User: The target is a DUF2442 domain-containing protein from Pseudomonadota.

Target sequence: MIKLKSTESKDGYRLLLHFSDNTCGTYDFTPFIEAATEMTTPLSDPPFFSRYFIELGALAWPNGFDLSAESLHRRLQESGGLRNNAEAA

Starting antibody Fv, numbered sequentially along each chain: VH: QVQLVQSGAEVKKPGASVKVSCKASGYNFLSSYIHWVRQAPGQGLEWMGRIIIRLDKAKYAPRLQDRVTMTRDTSTSTVYMELSSLRSEDTAVYYCARFYSEKGVSKSVWGQGTTVTVSS VL: DVVMTQSPLSLPVTLGQPASISCKSSQSLDNEEGLLTLNWFQQRPGQSPRRLIYKISKRASGVPDRFSGSGSGTDFTLKISRVEAEDVGVYYCMQQGPTSSTFGQGTRLEIK

In silico complex, binder last:
């Protein structure tokens, strides 16, 4: 089961995600903001967006919006954005 | 108190355009998404689109995307919906709406509606 | 384009009895990223619509607990455990997604 180990902020609505299988990638959350749901609307506010945290291996925000590491990992793999941490380190 | 107040009723001829305004008050205008929904007489609700106020970025229903434009003016806290090339089937009540969560409580606010009549 | 189909379109109910409204989507709304969801709206006679249910099963502010939502995939249900006179009106499901949102045709609930 894939879990999120750590994250770090990049510019805009992008986060660098590090996964339990020693892979990583930069994820652009702009599509979630453009989804315009009640849960994703607050993410459009930069101070609120920066309040992300890891809870039980998932990415989460204080309003209860969360995303599984497996979902994020699969999206990065499908877009070709997933890299091996060992090669980067 | 959160409010959305819409412009008054309009009567238009086929082929014309209409621009409906929706003035927001009682909250931080930039922190909102505004949806537009219309309802033809005796018919159900039709989603027309929404605009993300902070980003000034809109998405439209595919059936309407060639004819609808949504804009906002942050200095007046007002959202606009413009529908062009009007047809008789565009006769409807047009609503603006905000859906949001405040202190863990889900809320919605709707404008009072704007009647647009398209007739020859 | 996602089509939302409600049934029944007309629902006469005896006061105090349960009511159930079905909503089917033409595409699955299952989404691990939380980008697709399902809402329910109520429009009482002569009034603007109001949201009853968001995120499939969560009640909006001020909505009595006799209203409940459920479902997944393409099949969703709104239930009223005991219909009251103030429940008369039209009920709409709405899918909400990243490119567009779509209402069902509506279900008119009335008291027999």
């Amino acid at each position: 089961m894939i879990k999120l180990k750590s994250t770090e902020s990049k510019d805009g609505y992008r986060l660098l995600l590090h996964f339990s299988d020693n892979t990583c990638g930069t994820y652009d959350f702009t599509p979630f903001i453009e989804a315009a749901t009640e849960m994703t609307t607050p993410l459009s506010d930069p101070p609120f967006f920066s309040r992300y945290f890891i809870e039980l291996g998932a990415l989460a925000w204080p309003n209860g919006f969360d995303l599984s590491a497996e979902s994020l990992h699969r999206r990065l793999q499908e877009s070709g954005g997933l890299r091996n941490n060992a090669e980067a380190a | 108190q959160v409010q959305l107040v819409q412009s008054g009723a309009e009567v238009k001829k086929p082929g014309a355009s209409v621009k409906v305004s929706c003035k927001a008050s009682g909250y931080n205008f930039l922190s909102s998404y505004i949806h537009w929904v219309r309802q033809a007489p005796g018919q159900g609700l039709e989603w027309m689109g929404r605009i993300i106020i902070r980003l000034d970025k809109a998405k439209y229903a595919p059936r309407l995307q060639d004819r609808v434009t949504m804009t906002r003016d942050t200095s007046t806290s007002t959202v606009y919906m413009e529908l062009s090339s009007l047809r008789s089937e565009d006769t409807a009540v047009y609503y603006c709406a905000r859906f949001y969560s405040e202190k863990g409580v889900s809320k919605s606010v709707w404008g009072q509606g704007t009647t647009v009549t398209v007739s020859s | 384009d996602v089509v939302m189909t409600q049934s029944p379109l007309s629902l006469p109910v005896t006061l105090g009895q349960p009511a159930s409204i079905s909503c089917k989507s033409s595409q699955s709304l299952d989404n691990e990223e939380g980008l697709l969801t399902l809402n329910w709206f109520q429009q009482r006679p002569g009034q603007s619509p109001r949201r009853l249910i968001y995120k499939i099963s969560k009640r909006a502010s001020g909505v009595p607990d006799r209203f409940s939502g459920s479902g997944s995939g393409t099949d969703f249900t709104l239930k009223i455990s005991r219909v009251e006179a103030e429940d008369v009106g039209v009920y709409y499901c709405m899918q909400q997604g990243p490119t567009s949102s779509t209402f069902g045709q509506g279900t008119r609930l009335e008291i027999k």

Advisor: Every structure and outcome here reflects a computational prediction of the interface, not a laboratory measurement.

User: What happens with heavy-chain His35Met and Lys57Arg plus light-chain Glu33Lys?

Advisor: Heavy-chain His35 grazes target Ala36, and Lys57 pairs with target Glu34. Light-chain Glu33 lies against target Phe32 and Leu67 and salt-bridges Arg75. The design ranks about the same, so the start remains the template, the best design so far. Heavy-chain Arg57 keeps its salt bridge, while light-chain Lys33 only brushes target Phe32. Extra packing elsewhere may offset that loss.

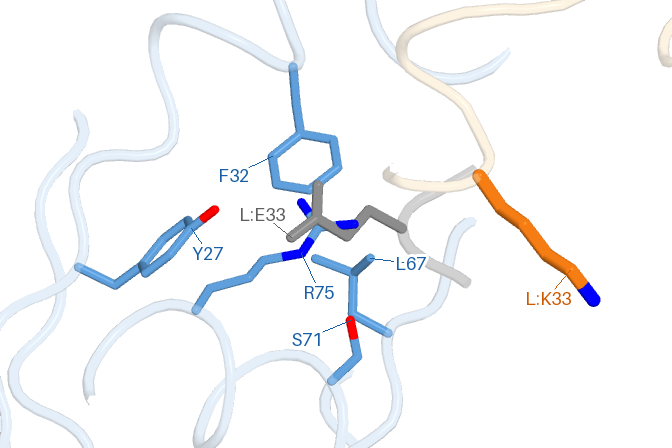
Light-chain Glu33Lys, old side chain gray and new orange, near target Phe32, Leu67 and Arg75 in blue. In every panel, a dashed line is a polar contact in that particular model; the text counts only contacts that most of the models share.

User: How about heavy-chain Arg50Tyr, Leu55Tyr and Ser101Arg?

Advisor: Arg50 hydrogen-bonds to the backbone of target Glu34, Leu55 skims target Tyr13 and Ile33, and Ser101 rests on target Glu38. Computed binding goes down. No reliable pose emerges, so contacts cannot explain why.

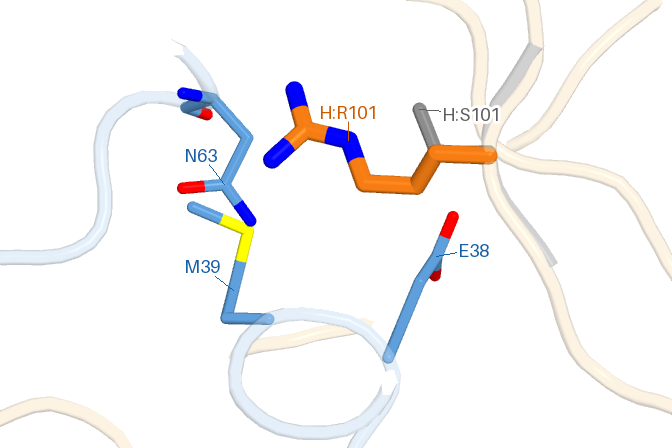
Heavy-chain Ser101Arg, overlaid on the template's pose, near target Glu38, Met39 and Asn63.

User: And heavy-chain Ile52Leu with Tyr100Phe?

Advisor: Ile52, in CDR-H2, contacts target Glu34, while Tyr100, in CDR-H3, grazes target Glu38. This design ranks better and becomes the template. Leu52 reaches target Ile33 and Thr41 as well as Glu34, whereas Phe100 stays peripheral. Leucine's different branching probably fits this surface better, though neither substitution is tested alone.

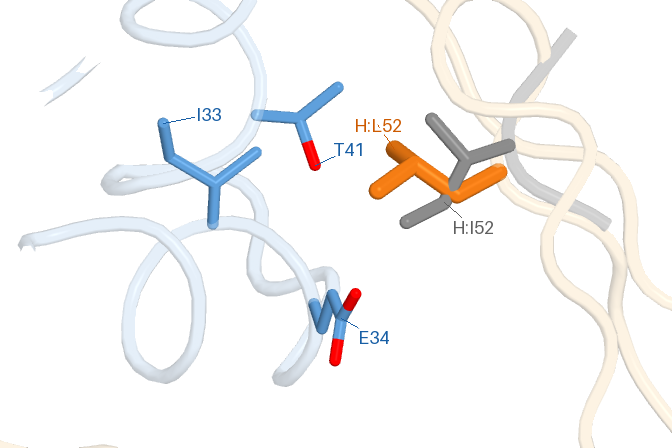
Heavy-chain Ile52Leu with target Ile33, Glu34 and Thr41.

User: What does heavy-chain Ser101Arg do by itself?

Advisor: Ser101 hydrogen-bonds to target Glu38. Computed binding holds steady, and the template stays. Arginine loses that bond but lies against target Glu38 and Met39, apparently an even trade. Despite its charge, it forms no salt bridge.

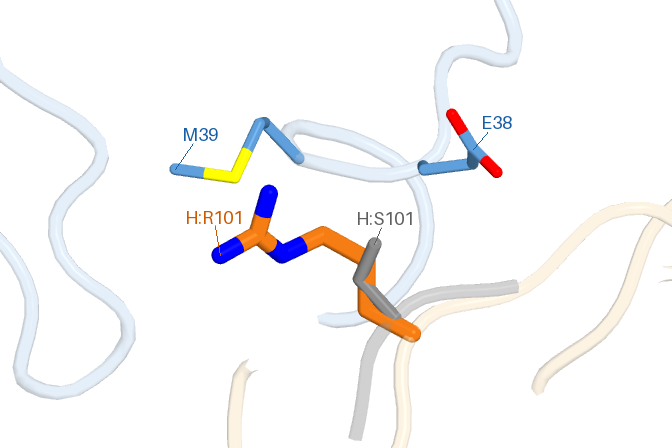
Heavy-chain Ser101Arg beside target Glu38 and Met39.

User: What about heavy-chain Arg54Tyr with light-chain Tyr54Phe and Gly97Tyr?

Advisor: Heavy-chain Arg54, in CDR-H2, lies along target Ser44 to Pro46, bonding to the Ser44 backbone and salt-bridging Asp45. Light-chain Tyr54 and Gly97 brush target Glu38 and Ala35, respectively. The set is predicted to weaken binding. Heavy-chain Tyr54 keeps some packing but loses both polar links, a likely cause. Light-chain Phe54 remains marginal, and Tyr97 finds no lasting contact.

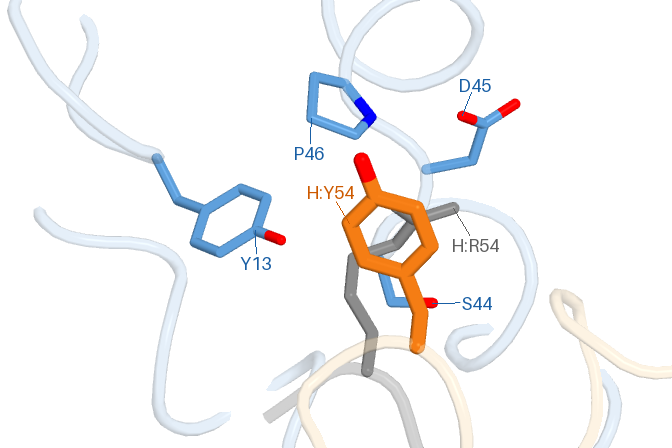
Heavy-chain Arg54Tyr with target Ser44, Asp45 and Pro46.

User: How does light-chain Gln96Glu fare?

Advisor: Gln96, in CDR-L3, only skims target Ala36. Computed binding goes up, and Glu96 joins the template. It contacts target Thr37 and hydrogen-bonds to the Glu38 backbone, while heavy-chain Ser31 gains a bond to target Asp45. These additions seem to outweigh placing a negative charge near target Glu38.

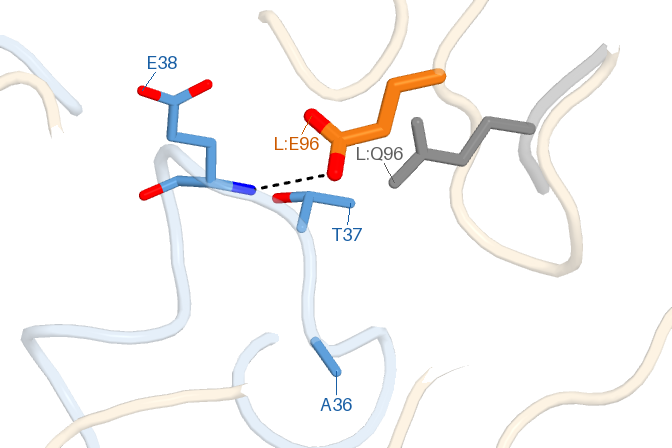
Light-chain Gln96Glu beside target Ala36, Thr37 and Glu38.

User: What of heavy-chain Leu52Glu with light-chain Glu33Ile and Asn39Val?

Advisor: Heavy-chain Leu52 sits against target Ile33, Ala36, Thr41 and Ser44. In CDR-L1, light-chain Glu33 bonds to target Ser71 and Arg75, and Asn39 grazes target Glu38. The design ranks far worse and has no dependable pose. A charge against the largely nonpolar patch under Leu52 is a plausible cost, as is removing the light-chain carboxylate, but both are conjecture.

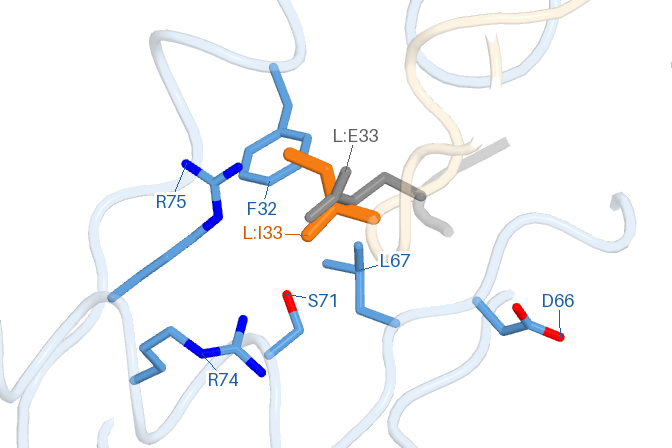
Light-chain Glu33Ile with target Phe32, Leu67, Ser71 and Arg75.

User: And heavy-chain Arg54Ser with light-chain Glu33Asp and Lys55Asp?

Advisor: Heavy-chain Arg54 pairs with target Asp45 and light-chain Glu33 with target Arg75, while light-chain Lys55, in CDR-L2, leans on target Met39. Computed binding goes down. Ser54 hydrogen-bonds to target Ser44 but loses the salt bridge, and Asp55 lets go of target Met39. Asp33 preserves its polar links, so the other two substitutions are likelier causes.

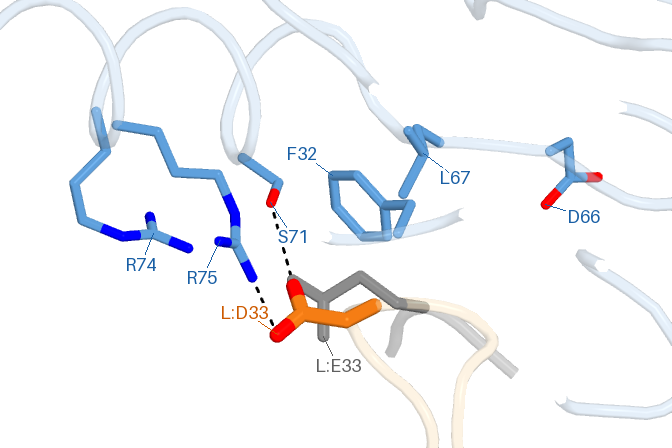
Light-chain Glu33Asp near target Phe32, Ser71 and Arg75.

User: What follows from heavy-chain Arg50Val with light-chain Lys55Tyr and Glu96Lys?

Advisor: Heavy-chain Arg50 bonds to the backbone of target Ala35 and Ala36. Light-chain Lys55 contacts target Met39, and Glu96 bonds to the target Glu38 backbone. Together the substitutions are predicted to weaken binding greatly. Tyr55 and Lys96 both find new hydrogen bonds, but Val50 loses contact. Valine's short, nonpolar side chain cannot bond to backbone carbonyls, which may explain part of the drop.

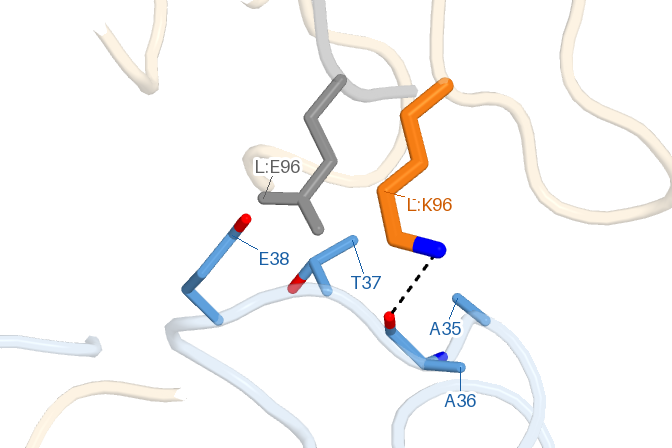
Light-chain Glu96Lys with target Ala35 through Glu38.

User: How about heavy-chain Ser31Ala and Tyr33Ala with light-chain Glu96Arg?

Advisor: In CDR-H1, heavy-chain Ser31 bonds to target Asp45, and Tyr33 rests on target Glu38 and Thr41. Light-chain Glu96 meets target Thr37 and Glu38. The ranking is essentially unchanged, so the template stays. Both alanines make only glancing contact, and Arg96 bonds to the target Ala36 backbone. New links elsewhere, including a salt bridge from heavy-chain Lys57 to target Glu34, may compensate.

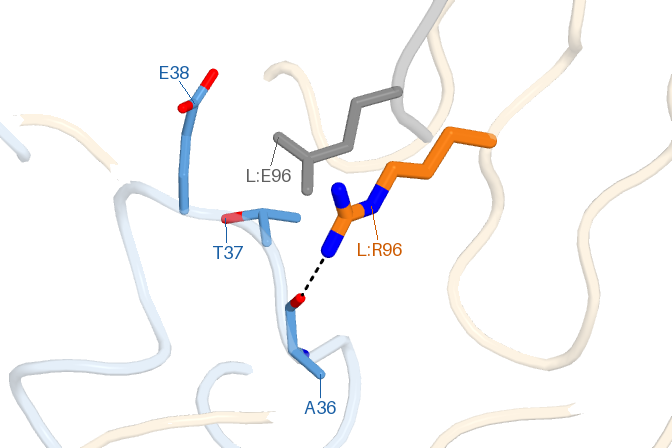
Light-chain Glu96Arg beside target Ala36, Thr37 and Glu38.

User: What about heavy-chain Arg54Glu and Phe100Leu with light-chain Gly97Tyr?

Advisor: Heavy-chain Arg54 salt-bridges target Asp45, Phe100 brushes target Glu38, and light-chain Gly97 skims target Thr37. Computed binding goes down sharply, with no trustworthy pose. Repulsion between the new Glu54 and target Asp45 is a reasonable guess, although the other substitutions may contribute.

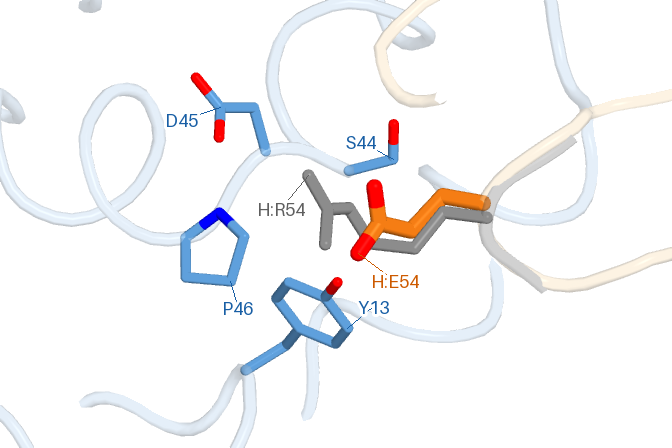
Heavy-chain Arg54Glu with target Ser44, Asp45 and Pro46.

User: And heavy-chain Tyr33Ala with light-chain Glu33Asp and Glu96Gln?

Advisor: Heavy-chain Tyr33 contacts target Glu38 and Thr41. Light-chain Glu33 engages target Phe32, Leu67, Ser71 and Arg75, and Glu96 meets target Thr37 and Glu38. The design ranks better and becomes the template. Light-chain Asp33 keeps all four partners, while heavy-chain Ala33 and the restored light-chain Gln96 hardly reach the target. Light-chain Leu35 and Pro98 gain packing against target Ala35. Removing the bulky ring may let the loops settle differently, but no single substitution can take the credit.

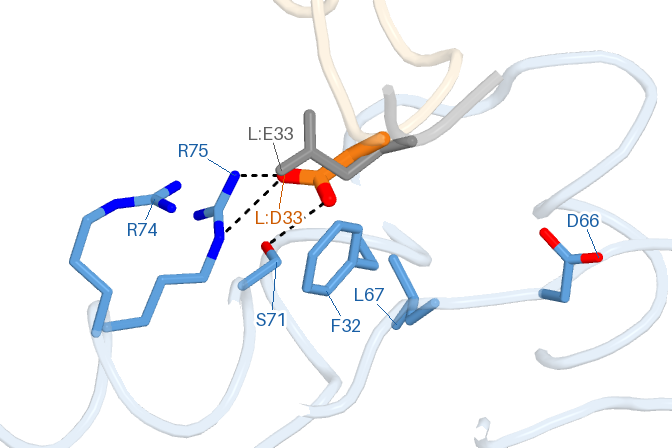
Light-chain Glu33Asp with target Phe32, Leu67, Ser71 and Arg75.

User: What do heavy-chain Ser31Ala and light-chain Thr99Leu do?

Advisor: Ser31 now only grazes the target around Asp45, and Thr99 has no stable contact. Computed binding stays level, leaving the template as it is. The replacements are similarly remote, which probably explains the indifference.

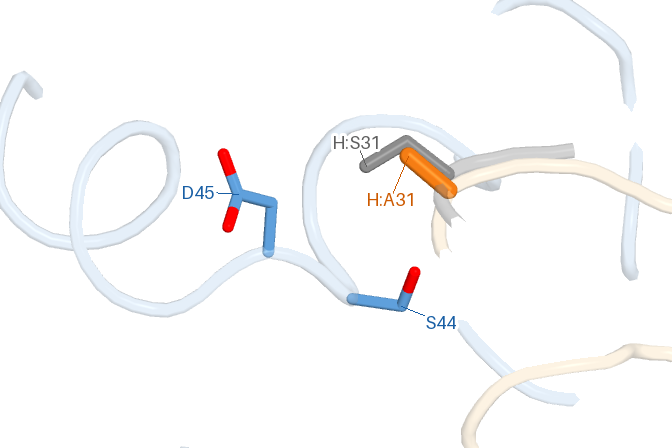
Heavy-chain Ser31Ala near target Ser44 and Asp45.

User: How do heavy-chain Ser31Ala, Arg50Lys and Ser101Ile fare?

Advisor: Ser31 is marginal, Arg50 bonds to the target Glu34 backbone and contacts Ala36, and Ser101 bonds to target Glu38. The combination is predicted to strengthen binding, and all three enter the template. Lys50 shifts the backbone bond to target Ala35, while Ile101 lies against target Glu38 and Met39. Since Ser31Ala was part of a neutral pair, the shifted bond and the hydrophobic contact are likelier contributors.

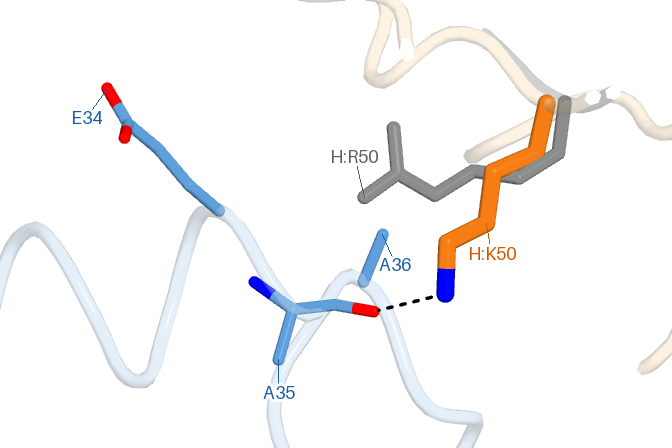
Heavy-chain Arg50Lys with target Glu34, Ala35 and Ala36.

User: What about heavy-chain Ala33Tyr, Lys59His and Phe100Lys?

Advisor: Ala33 skims target Ala36 and Thr41, Lys59 rests on target Glu34, and Phe100 brushes target Glu38. This design ranks worse. Tyr33 packs broadly and all three new residues make hydrogen bonds, although heavy-chain Ile101 loses target Met39. The contacts do not clearly explain the decline.

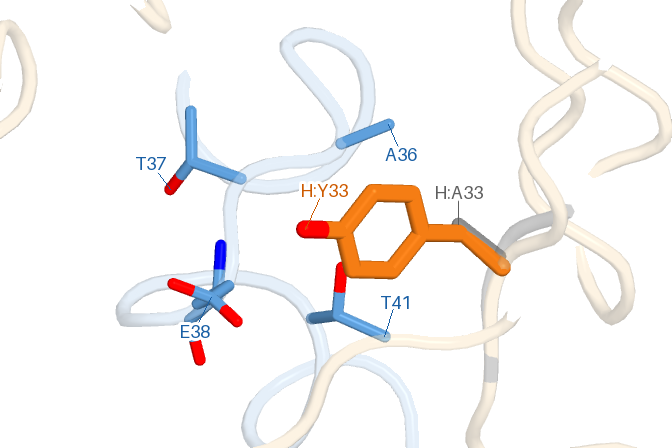
Heavy-chain Ala33Tyr with target Ala36, Thr37, Glu38 and Thr41.

User: And heavy-chain Arg54Gly, Lys57Arg and Phe100Tyr?

Advisor: Arg54 holds target Ser44, Asp45 and Pro46, Lys57 contacts target Glu34, and Phe100 grazes target Glu38. Computed binding goes down. Arg57 gains a salt bridge to target Glu34 and Tyr100 stays peripheral, but Gly54 loses its hold entirely, which probably outweighs the gain.

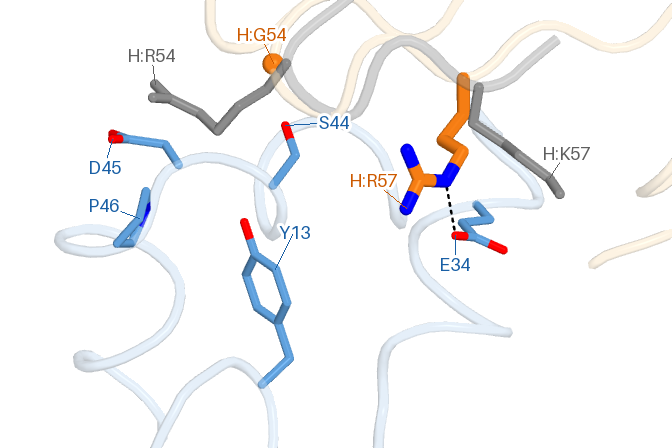
Heavy-chain Arg54Gly and Lys57Arg with target Glu34, Ser44, Asp45 and Pro46.

User: Which design ranks best overall?

Advisor: It is the template carrying heavy-chain Ser31Ala, Tyr33Ala, Arg50Lys, Ile52Leu, Tyr100Phe and Ser101Ile with light-chain Glu33Asp. It ranks far better than the start, and its interface is predicted with confidence.

Its sequence: VH: QVQLVQSGAEVKKPGASVKVSCKASGYNFLASAIHWVRQAPGQGLEWMGKILIRLDKAKYAPRLQDRVTMTRDTSTSTVYMELSSLRSEDTAVYYCARFFIEKGVSKSVWGQGTTVTVSS VL: DVVMTQSPLSLPVTLGQPASISCKSSQSLDNEDGLLTLNWFQQRPGQSPRRLIYKISKRASGVPDRFSGSGSGTDFTLKISRVEAEDVGVYYCMQQGPTSSTFGQGTRLEIK

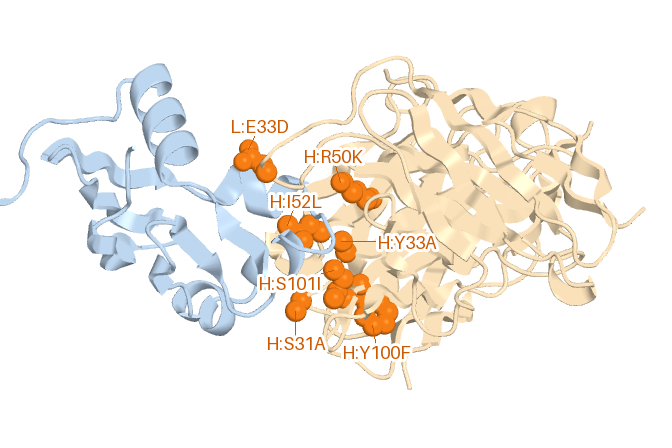
The whole complex, with the target pale blue, the binder pale orange and side chains differing from the start as orange spheres.

User: What does this target want from a binder?

Advisor: The predictions favor positive side chains facing its acidic surface. The clearest case is heavy-chain Arg54, which pairs with target Asp45 and bonds to the Ser44 backbone: every design replacing it ranks worse, though always alongside other substitutions. Heavy-chain Lys50 donates a hydrogen bond to the target Ala35 backbone, heavy-chain Lys57 and Lys59 contact target Glu34, and light-chain Arg51 pairs with target Glu38. Light-chain Asp33 supplies the opposite charge for target Arg75, although one design tolerates lysine there.

They also favor nonpolar packing: heavy-chain Leu52 against target Ile33, Ala36 and Thr41, heavy-chain Ile101 against target Glu38 and Met39, and light-chain Leu35 and Pro98 around target Ala35. Heavy-chain position 33 can stay small, since tyrosine's extra contacts do not guarantee a better rank. Light-chain position 96 appears to suit glutamate or glutamine, depending on its surroundings.

Judging from combined substitutions, the predictions argue against acidic residues at heavy-chain positions 52 and 54, and against giving up the long, basic side chains at heavy-chain positions 50 and 54.